The binder covers a surface of its target, a MaoC family dehydratase, made up of an exposed β-strand edge, the helical face beside it and an adjoining polar loop. All structures and outcomes here are computed predictions, and none has been measured experimentally.

Target sequence: MKTPRFDAVHVGDLLPGLVAGPITRHTLGVYAGASGDYNPLHIDADVARQAGMTDVIAHGMLSAAYLARVINRWVDQAALRHLGVRFVAITHLGDTVCCQAKVTGKFVQDEENRVELELTARNQAGQIKLTGSAVVALP

Starting minibinder, 67 residues: MRRFAPIESFSITRDKDGISVSFNFKRPKDSPDGGVVATFRFSASTPRARLALAALRELRSFFGDLV

Co-folded model of the target and the binder:
């Protein structure tokens, strides 16, 4: 994916999105190994049900990683100046994770051209699971 | 398994001197206390694409599993 120049970006622009999933037990098993997050809520359905859930739930950080990937497809990691993520709702087994990033601002800071992004991750029904913001440097 | 309050949000901020990763934890519903924030600094040369995960591993090392 080609990183645009600052002058070519406009407030309201959408970045190329990302659609991940559907989330499976295999997805969560692989992510647990990769992340080191072995919380039984993501692994053991009996534990999840005892905690009041219908089945295992996805790691919130998995969906945060999907949002970060939207940005990293657009700019190099070194260009990231800020990433903030809020966990709004649980992502469930079987969900698709639909990630969007929208340009919400442009400014200069530290003699560097920067773009502000609004981030959302939604399931297949449009329910918001994560919200966030990012600031990236552009040439 | 030790239980923390769930993570409400996190942020990563990068400047020329380094990288800060902060986690905000949900406070209990009825608690009058403010939330808890944990912040970790990393060198600007940290090569990992998943910096929040690296900070989470540091947090887990000190406090055990997160809920």
């Amino acid at each position: 994916m080609k990183t645009p120049r600052f002058d070519a970006v406009h407030v309201g622009d959408l970045l190329p999105g990302l659609v991940a999933g559907p989330i499976t037990r295999h997805t969560l098993g692989v992510y647990a190994g990769a992340s080191g997050d072995y919380n039984p809520l993501h692994i053991d359905a009996d534990v999840a049900r005892q905690a009041g859930m219908t089945d295992v739930i996805a790691h919130g950080m998995l969906s945060a990683a999907y949002l970060a990937r939207v940005i990293n497809r657009w700019v190099d990691q070194a260009a990231l100046r800020h990433l903030g993520v809020r966990f709004v709702a649980i992502t469930h087994l079987g969900d698709t994770v639909c990630c969007q990033a929208k340009v919400t601002g442009k400014f200069v800071q530290d003699e560097e051209n920067r773009v502000e992004l609004e981030l959302t991750a939604r399931n297949q029904a449009g329910q918001i699971k994560l919200t966030g913001s990012a600031v990236v440097a552009l040439p | 398994m030790r239980r923390f309050a769930p993570i409400e949000s996190f942020s990563i901020t990068r400047d020329k001197d380094g990288i800060s990763v902060s986690f905000n934890f949900k406070r209990p519903k009825d608690s009058p206390d403010g939330g808890v924030v944990a912040t970790f600094r990393f060198s600007a040369s940290t090569p990992r694409a998943r910096l929040a995960l690296a900070a989470l591993r540091e947090l887990r090392s000190f406090f055990g599993d997160l809920v």

At the start, binder E8, F10, I12 and R14 in the first strand form backbone hydrogen bonds with target F87, V85, L83 and R81. The binder's helix reaches target Q77, S35 and D37. Each trial makes substitutions in the template, the best binder so far, and is compared with it.

## Trial 1: S9F + L53F

The predicted effect of S9F + L53F is negative, and the template stays. Binder S9 in the first strand lies against target R86, and L53 in the helix against target S35. The variant cannot be placed reliably on the target, so its contacts offer no explanation.

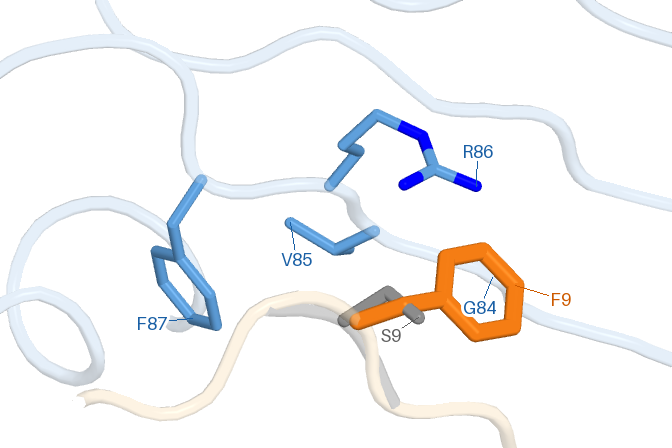
S9F is shown with the old side chain in gray, the new one in orange and target G84, V85, R86 and F87 in blue. In every panel, a dashed line is a polar contact in that particular model; the description keeps to bonds found in a majority of the models.

## Trial 2: F10H + A49S

F10H + A49S underperforms in silico by a wide margin and is dropped. Binder F10 sits among target M61, A64, V85 and F87, while helix residue A49 only grazes target Q77. No dependable binding geometry emerges for the variant. Polar histidine plausibly suits that hydrophobic patch poorly, but neither substitution is tested alone.

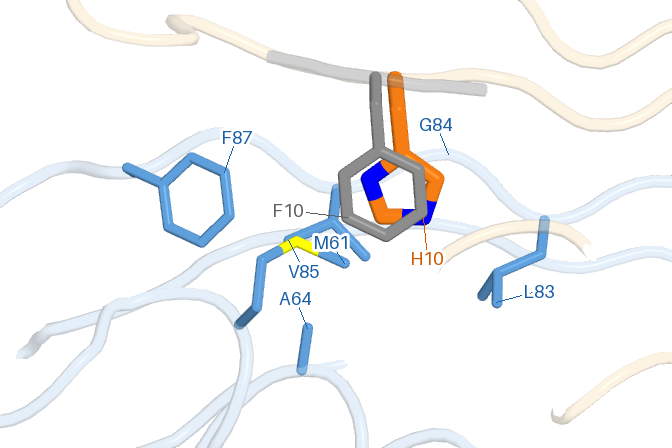
F10H is overlaid on the earlier pose, near target M61, A64, V85 and F87.

## Trial 3: R48T + A52M

R48T + A52M is expected to enhance affinity, and both helix substitutions enter the template. Binder R48 has a backbone hydrogen bond to target Q77, whereas T48 rests on target L80. Binder A52 hardly reaches target M61, but M52 contacts M61, A64 and A65. Methionine probably fills hydrophobic space that alanine leaves empty, though the credit belongs to the pair.

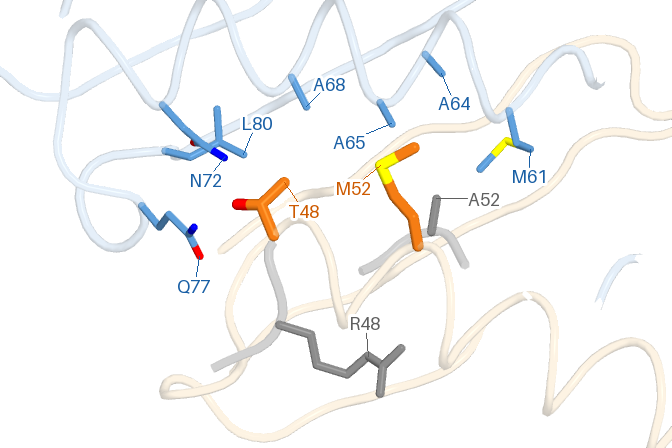
R48T + A52M is shown near target M61, A64, A65, Q77 and L80, with the old binder overlaid on the new pose.

## Trial 4: E8R + F10Y

E8R + F10Y is expected to reduce affinity and is not kept. Binder E8 forms a salt bridge with target R86, where R8 brings two positive charges together. Binder Y10 retains the contacts of phenylalanine, but M52 loses target M61 and A65. Either repulsion or disturbed packing could be responsible.

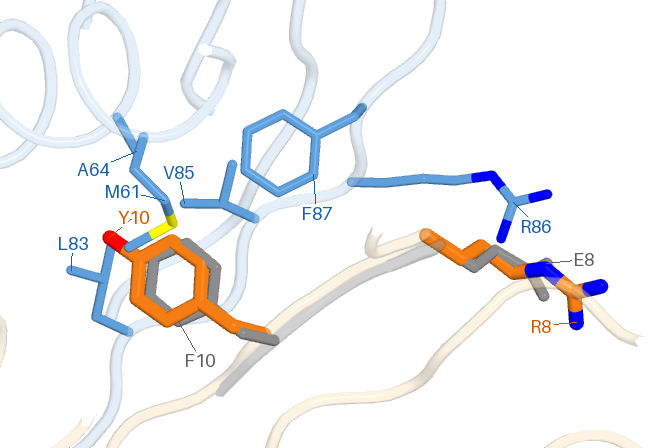
E8R + F10Y appears with target M61, A64, V85, R86 and F87.

## Trial 5: T48S

T48S is neutral in silico, so T48 stays. Packing at this helix position shifts from target L80 to Q77, and binder R14 loses its hydrogen bond to the target L80 backbone. Either small hydroxyl side chain seems acceptable.

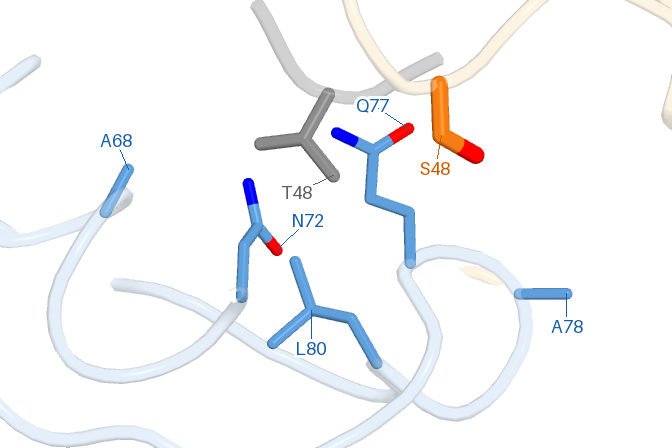
T48S is shown near target N72, Q77 and L80.

## Trial 6: I12K

For I12K the predicted effect is negative, and isoleucine remains. Lysine preserves the strand's backbone pairing with target L83 but loses the packing against it and a hydrogen bond to target H82. Binder M52 also leaves target A64 and A65. A charged side chain is probably a poor partner for the target's leucine.

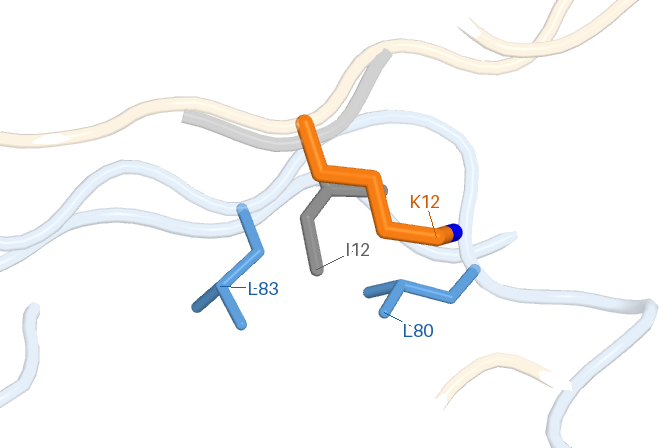
I12K is drawn beside target L80 and L83.

## Trial 7: L53F

L53F leaves predicted affinity about the same and is not adopted. The ring keeps leucine's contact with target S35 and adds Y31, while binder R14 loses target A78. This tolerance points to S9F as the likelier problem in trial 1, although the template differs.

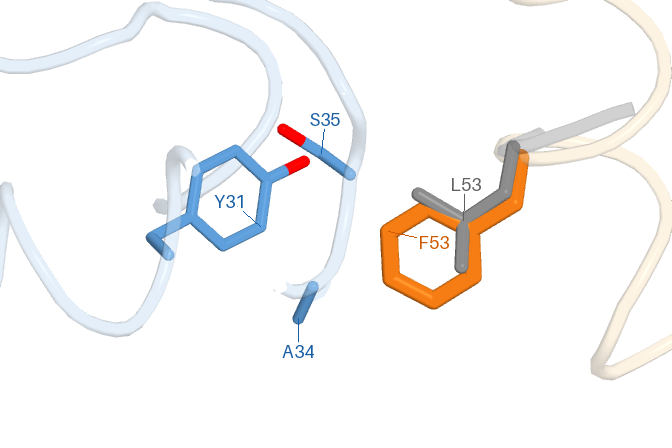
L53F is shown with target Y31, A34 and S35.

## Trial 8: S11N + V67Y

S11N + V67Y performs much like the template in silico, and neither is retained. Strand residue N11 settles against target H82, and the binder's terminal Y67 against target N39, both only brushed before. Closer contact at these polar sites brings no evident benefit.

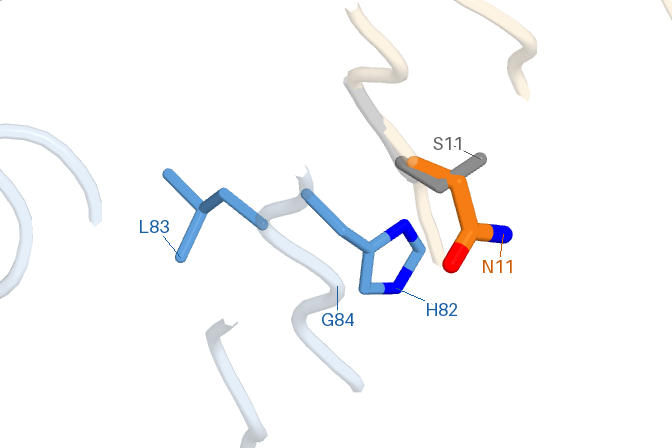
S11N appears beside target H82, L83 and G84.

## Trial 9: I7G + L53V

The predicted effect of I7G + L53V is neutral, leaving the template as it is. Binder loop position 7 trades packing against target F87 for a backbone hydrogen bond, and V53 still meets target S35. Binder F4 gains contact with target M61 and F87, perhaps offsetting the missing isoleucine and the loss of binder E8's salt bridge.

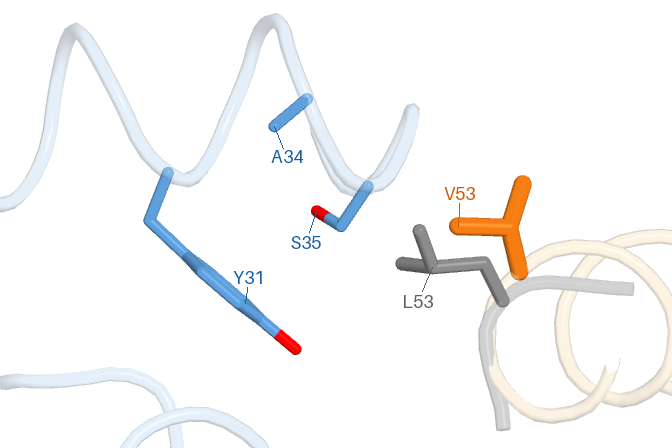
L53V is drawn with target Y31, A34 and S35.

## Trial 10: L56S + L66Y

L56S + L66Y outperforms the template in silico and replaces it. In the binder's helix, S56 gives up most of leucine's contact with target M61. In its tail, where L66 only skims the surface, Y66 makes a backbone hydrogen bond to target N39, and binder D65 also comes to rest there. A better seated tail may explain the gain, but the two substitutions are not separated.

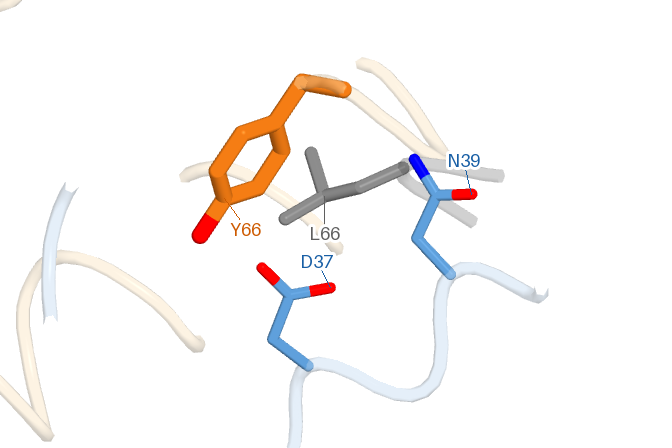
L66Y is shown near target D37 and N39, with the old binder overlaid on the new pose.

## Trial 11: K16P

K16P has no appreciable predicted effect and is not carried forward. Neither lysine nor proline at this binder loop position keeps a consistent contact with the target, which fits the outcome.

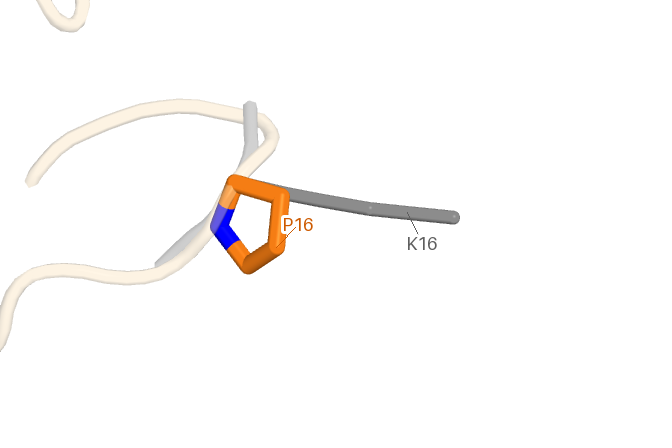
K16P is shown with no target residue near enough to draw.

## Trial 12: F4E + I7S

F4E + I7S is expected to reduce affinity, so the template stands. In the binder's opening loop, F4 lies against target N39 and L41, and I7 against target F87. Glutamate finds no lasting partner, and serine merely brushes target R86. Losing both hydrophobic side chains probably loosens the loop, with no F4 left to compensate as it may in trial 9.

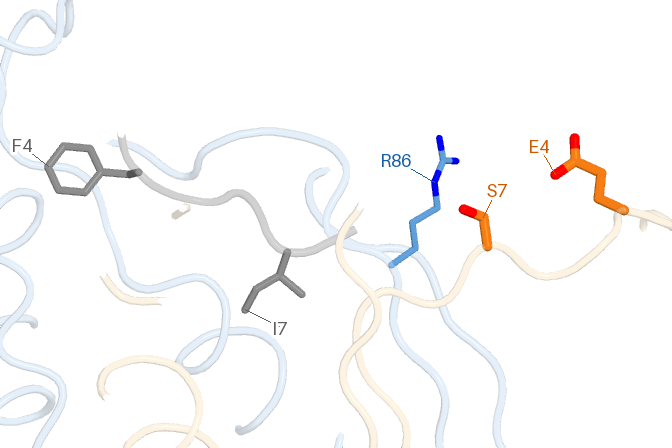
F4E + I7S appears near target R86, with the old binder overlaid on the new pose.

## Trial 13: S11T

With S11T, predicted affinity is essentially unchanged, and serine stays. Threonine makes fuller contact with target H82, while binder T48 loses its packing against target Q77. As with asparagine, this strand position seems tolerant of small polar side chains.

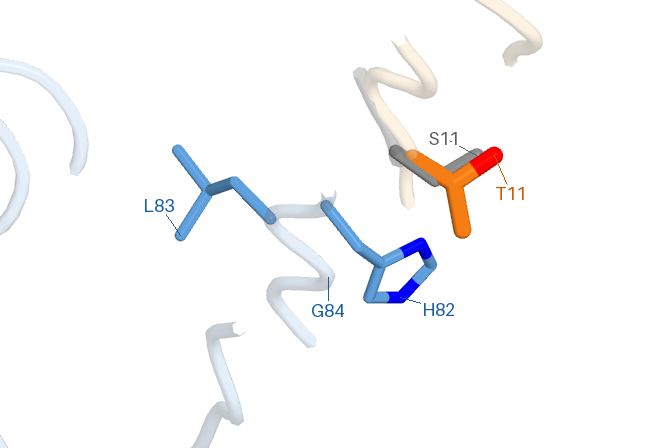
S11T is drawn beside target H82, L83 and G84.

## Trial 14: F23L

F23L roughly matches the template in silico and is set aside. Binder F23 reaches target M61 from the second strand, which leucine does not, and tail contacts with target N39 are lost too. Possibly in compensation, binder M52 gains target A68, and binder S56 hydrogen-bonds to target Y31.

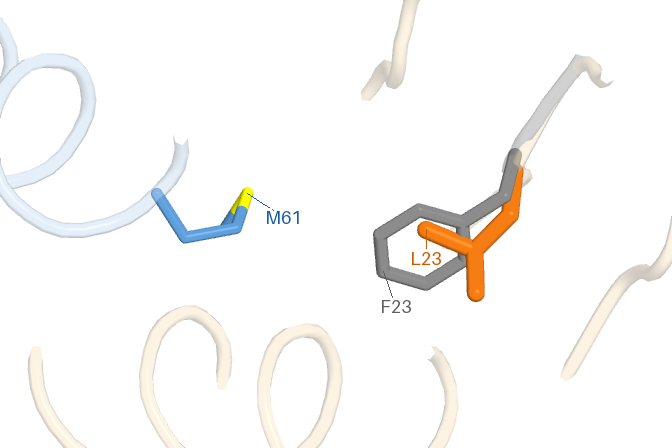
F23L is shown with target M61.

## Trial 15: F10Y

F10Y underperforms in silico, and phenylalanine is retained. Tyrosine keeps the strand pairing and most of the packing but loses target L83, while binder M52 again loses target A65. The added hydroxyl probably fits this hydrophobic patch poorly and may also contribute to the result of trial 4.

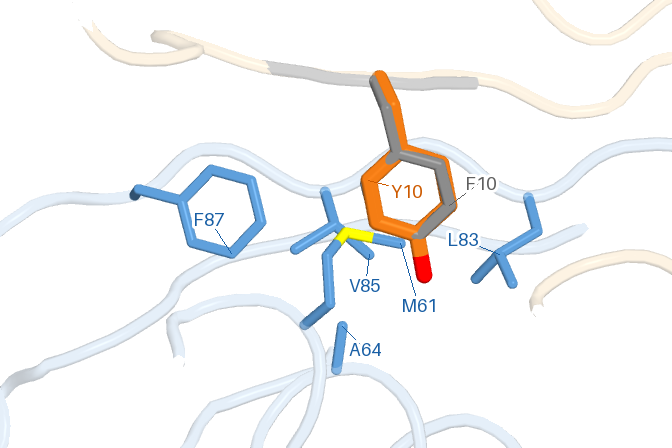
F10Y appears among target M61, A64, L83, V85 and F87.

## Trial 16: T48Y

The predicted effect of T48Y is negative, so threonine stays. Tyrosine keeps the contacts with target Q77 and adds L80, but binder F10 loses target L83. The bulky ring may shift how the helix sits, though the contacts do not clearly explain the result.

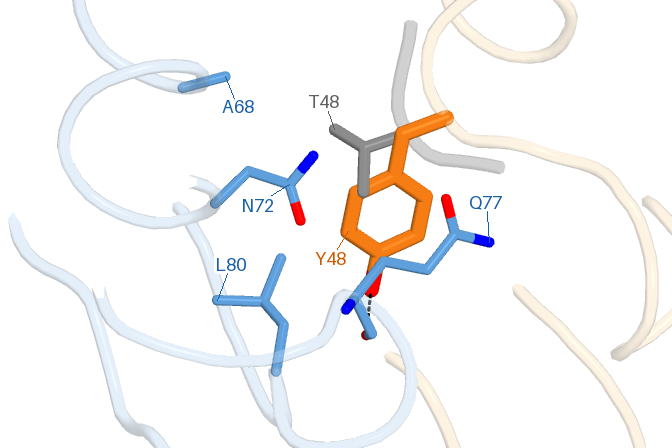
T48Y is shown near target A68, N72, Q77 and L80.

## Trial 17: R60H

R60H is expected to enhance affinity and joins the template. Binder R60, salt-bridged to target D37 at the start, by now only grazes that loop. Histidine lies against target G36 and D37 and hydrogen-bonds to D37. Nearby, binder L53 gains target A34, and binder S56 hydrogen-bonds to the target S35 backbone. The compact ring seems to let the helix settle closer.

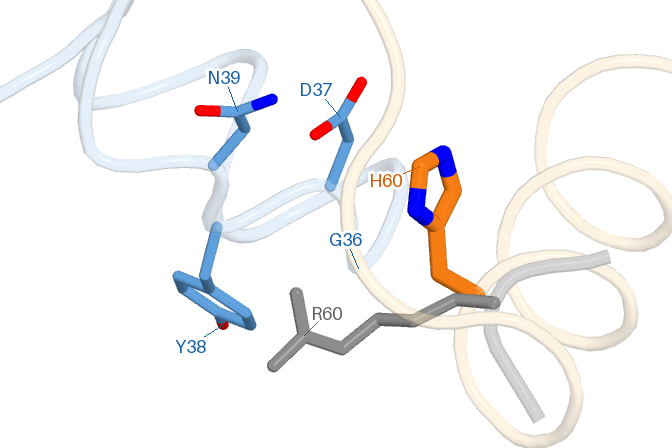
R60H is drawn with target G36, D37, Y38 and N39.

## Trial 18: I7L

For I7L the predicted effect is positive, and the variant becomes the template. Leucine keeps this loop position's contact with target F87 and also reaches M61, although binder F10 loses packing against target A64 and V85. Branching farther from the backbone plausibly fits the space between the target's methionine and phenylalanine better.

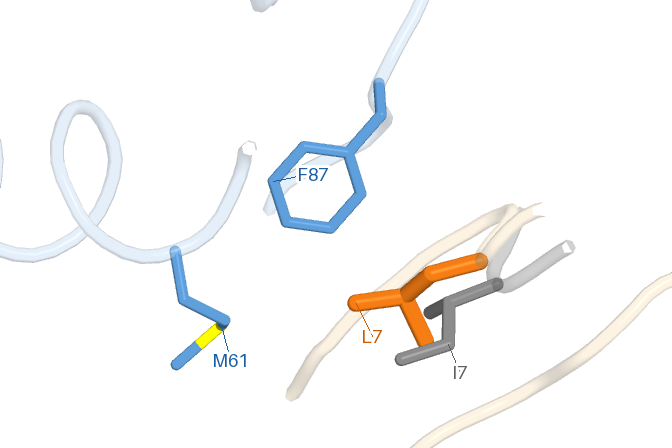
I7L is shown with target M61 and F87.

## Trial 19: H60N

H60N underperforms in silico, and histidine remains. Asparagine still lies against target G36 and D37 but lacks the hydrogen bond to D37, and binder V67 loses its backbone hydrogen bond to target N39. This suggests that histidine's hydrogen-bonding geometry matters beyond its being compact and polar.

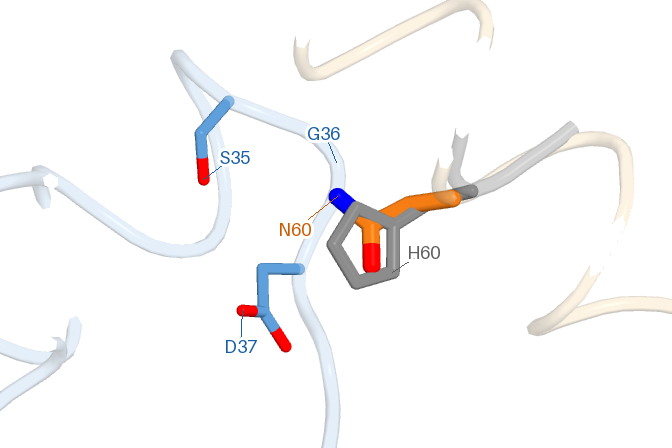
H60N appears beside target S35, G36 and D37.

## The resulting design

The best design is that of trial 18, carrying I7L + R48T + A52M + L56S + R60H + L66Y. In silico it outperforms the starting binder by a large margin, and its interface is predicted with confidence.

Final sequence: MRRFAPLESFSITRDKDGISVSFNFKRPKDSPDGGVVATFRFSASTPTARLMLAASRELHSFFGDYV

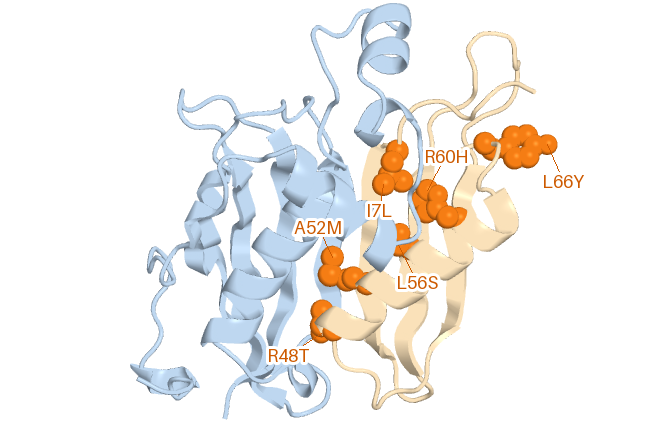
The final complex is shown with the target in pale blue, the binder in pale orange and side chains that differ from the start as orange spheres.

## What this target wants from a binder

The predictions favor a binder strand, positions 8 to 14, paired with the target's R81 to F87 edge and backed by hydrophobic side chains. Binder L7 and F10 cover target M61 and F87, and binder I12 meets target L83. Binder M52, introduced together with T48, covers target A64, A65 and A68. Acidic E8 complements target R86, and a small threonine or serine suits binder position 48 beside target Q77.

Along the target's S35 to N39 stretch, the predictions favor well placed hydrogen bonds: binder H60 to target D37, binder S56 to the target S35 backbone, and the backbone of the binder's tail to target N39. Binder positions 11, 16, 23 and 53 appear more permissive, and extra contact alone does not ensure higher predicted affinity.

The predictions argue against tyrosine at binder positions 10 or 48, lysine at 12 and asparagine in place of histidine at 60. On the weaker evidence of paired substitutions, they also disfavor histidine at 10, a positive charge at 8, a large aromatic at 9, and making both 4 and 7 polar.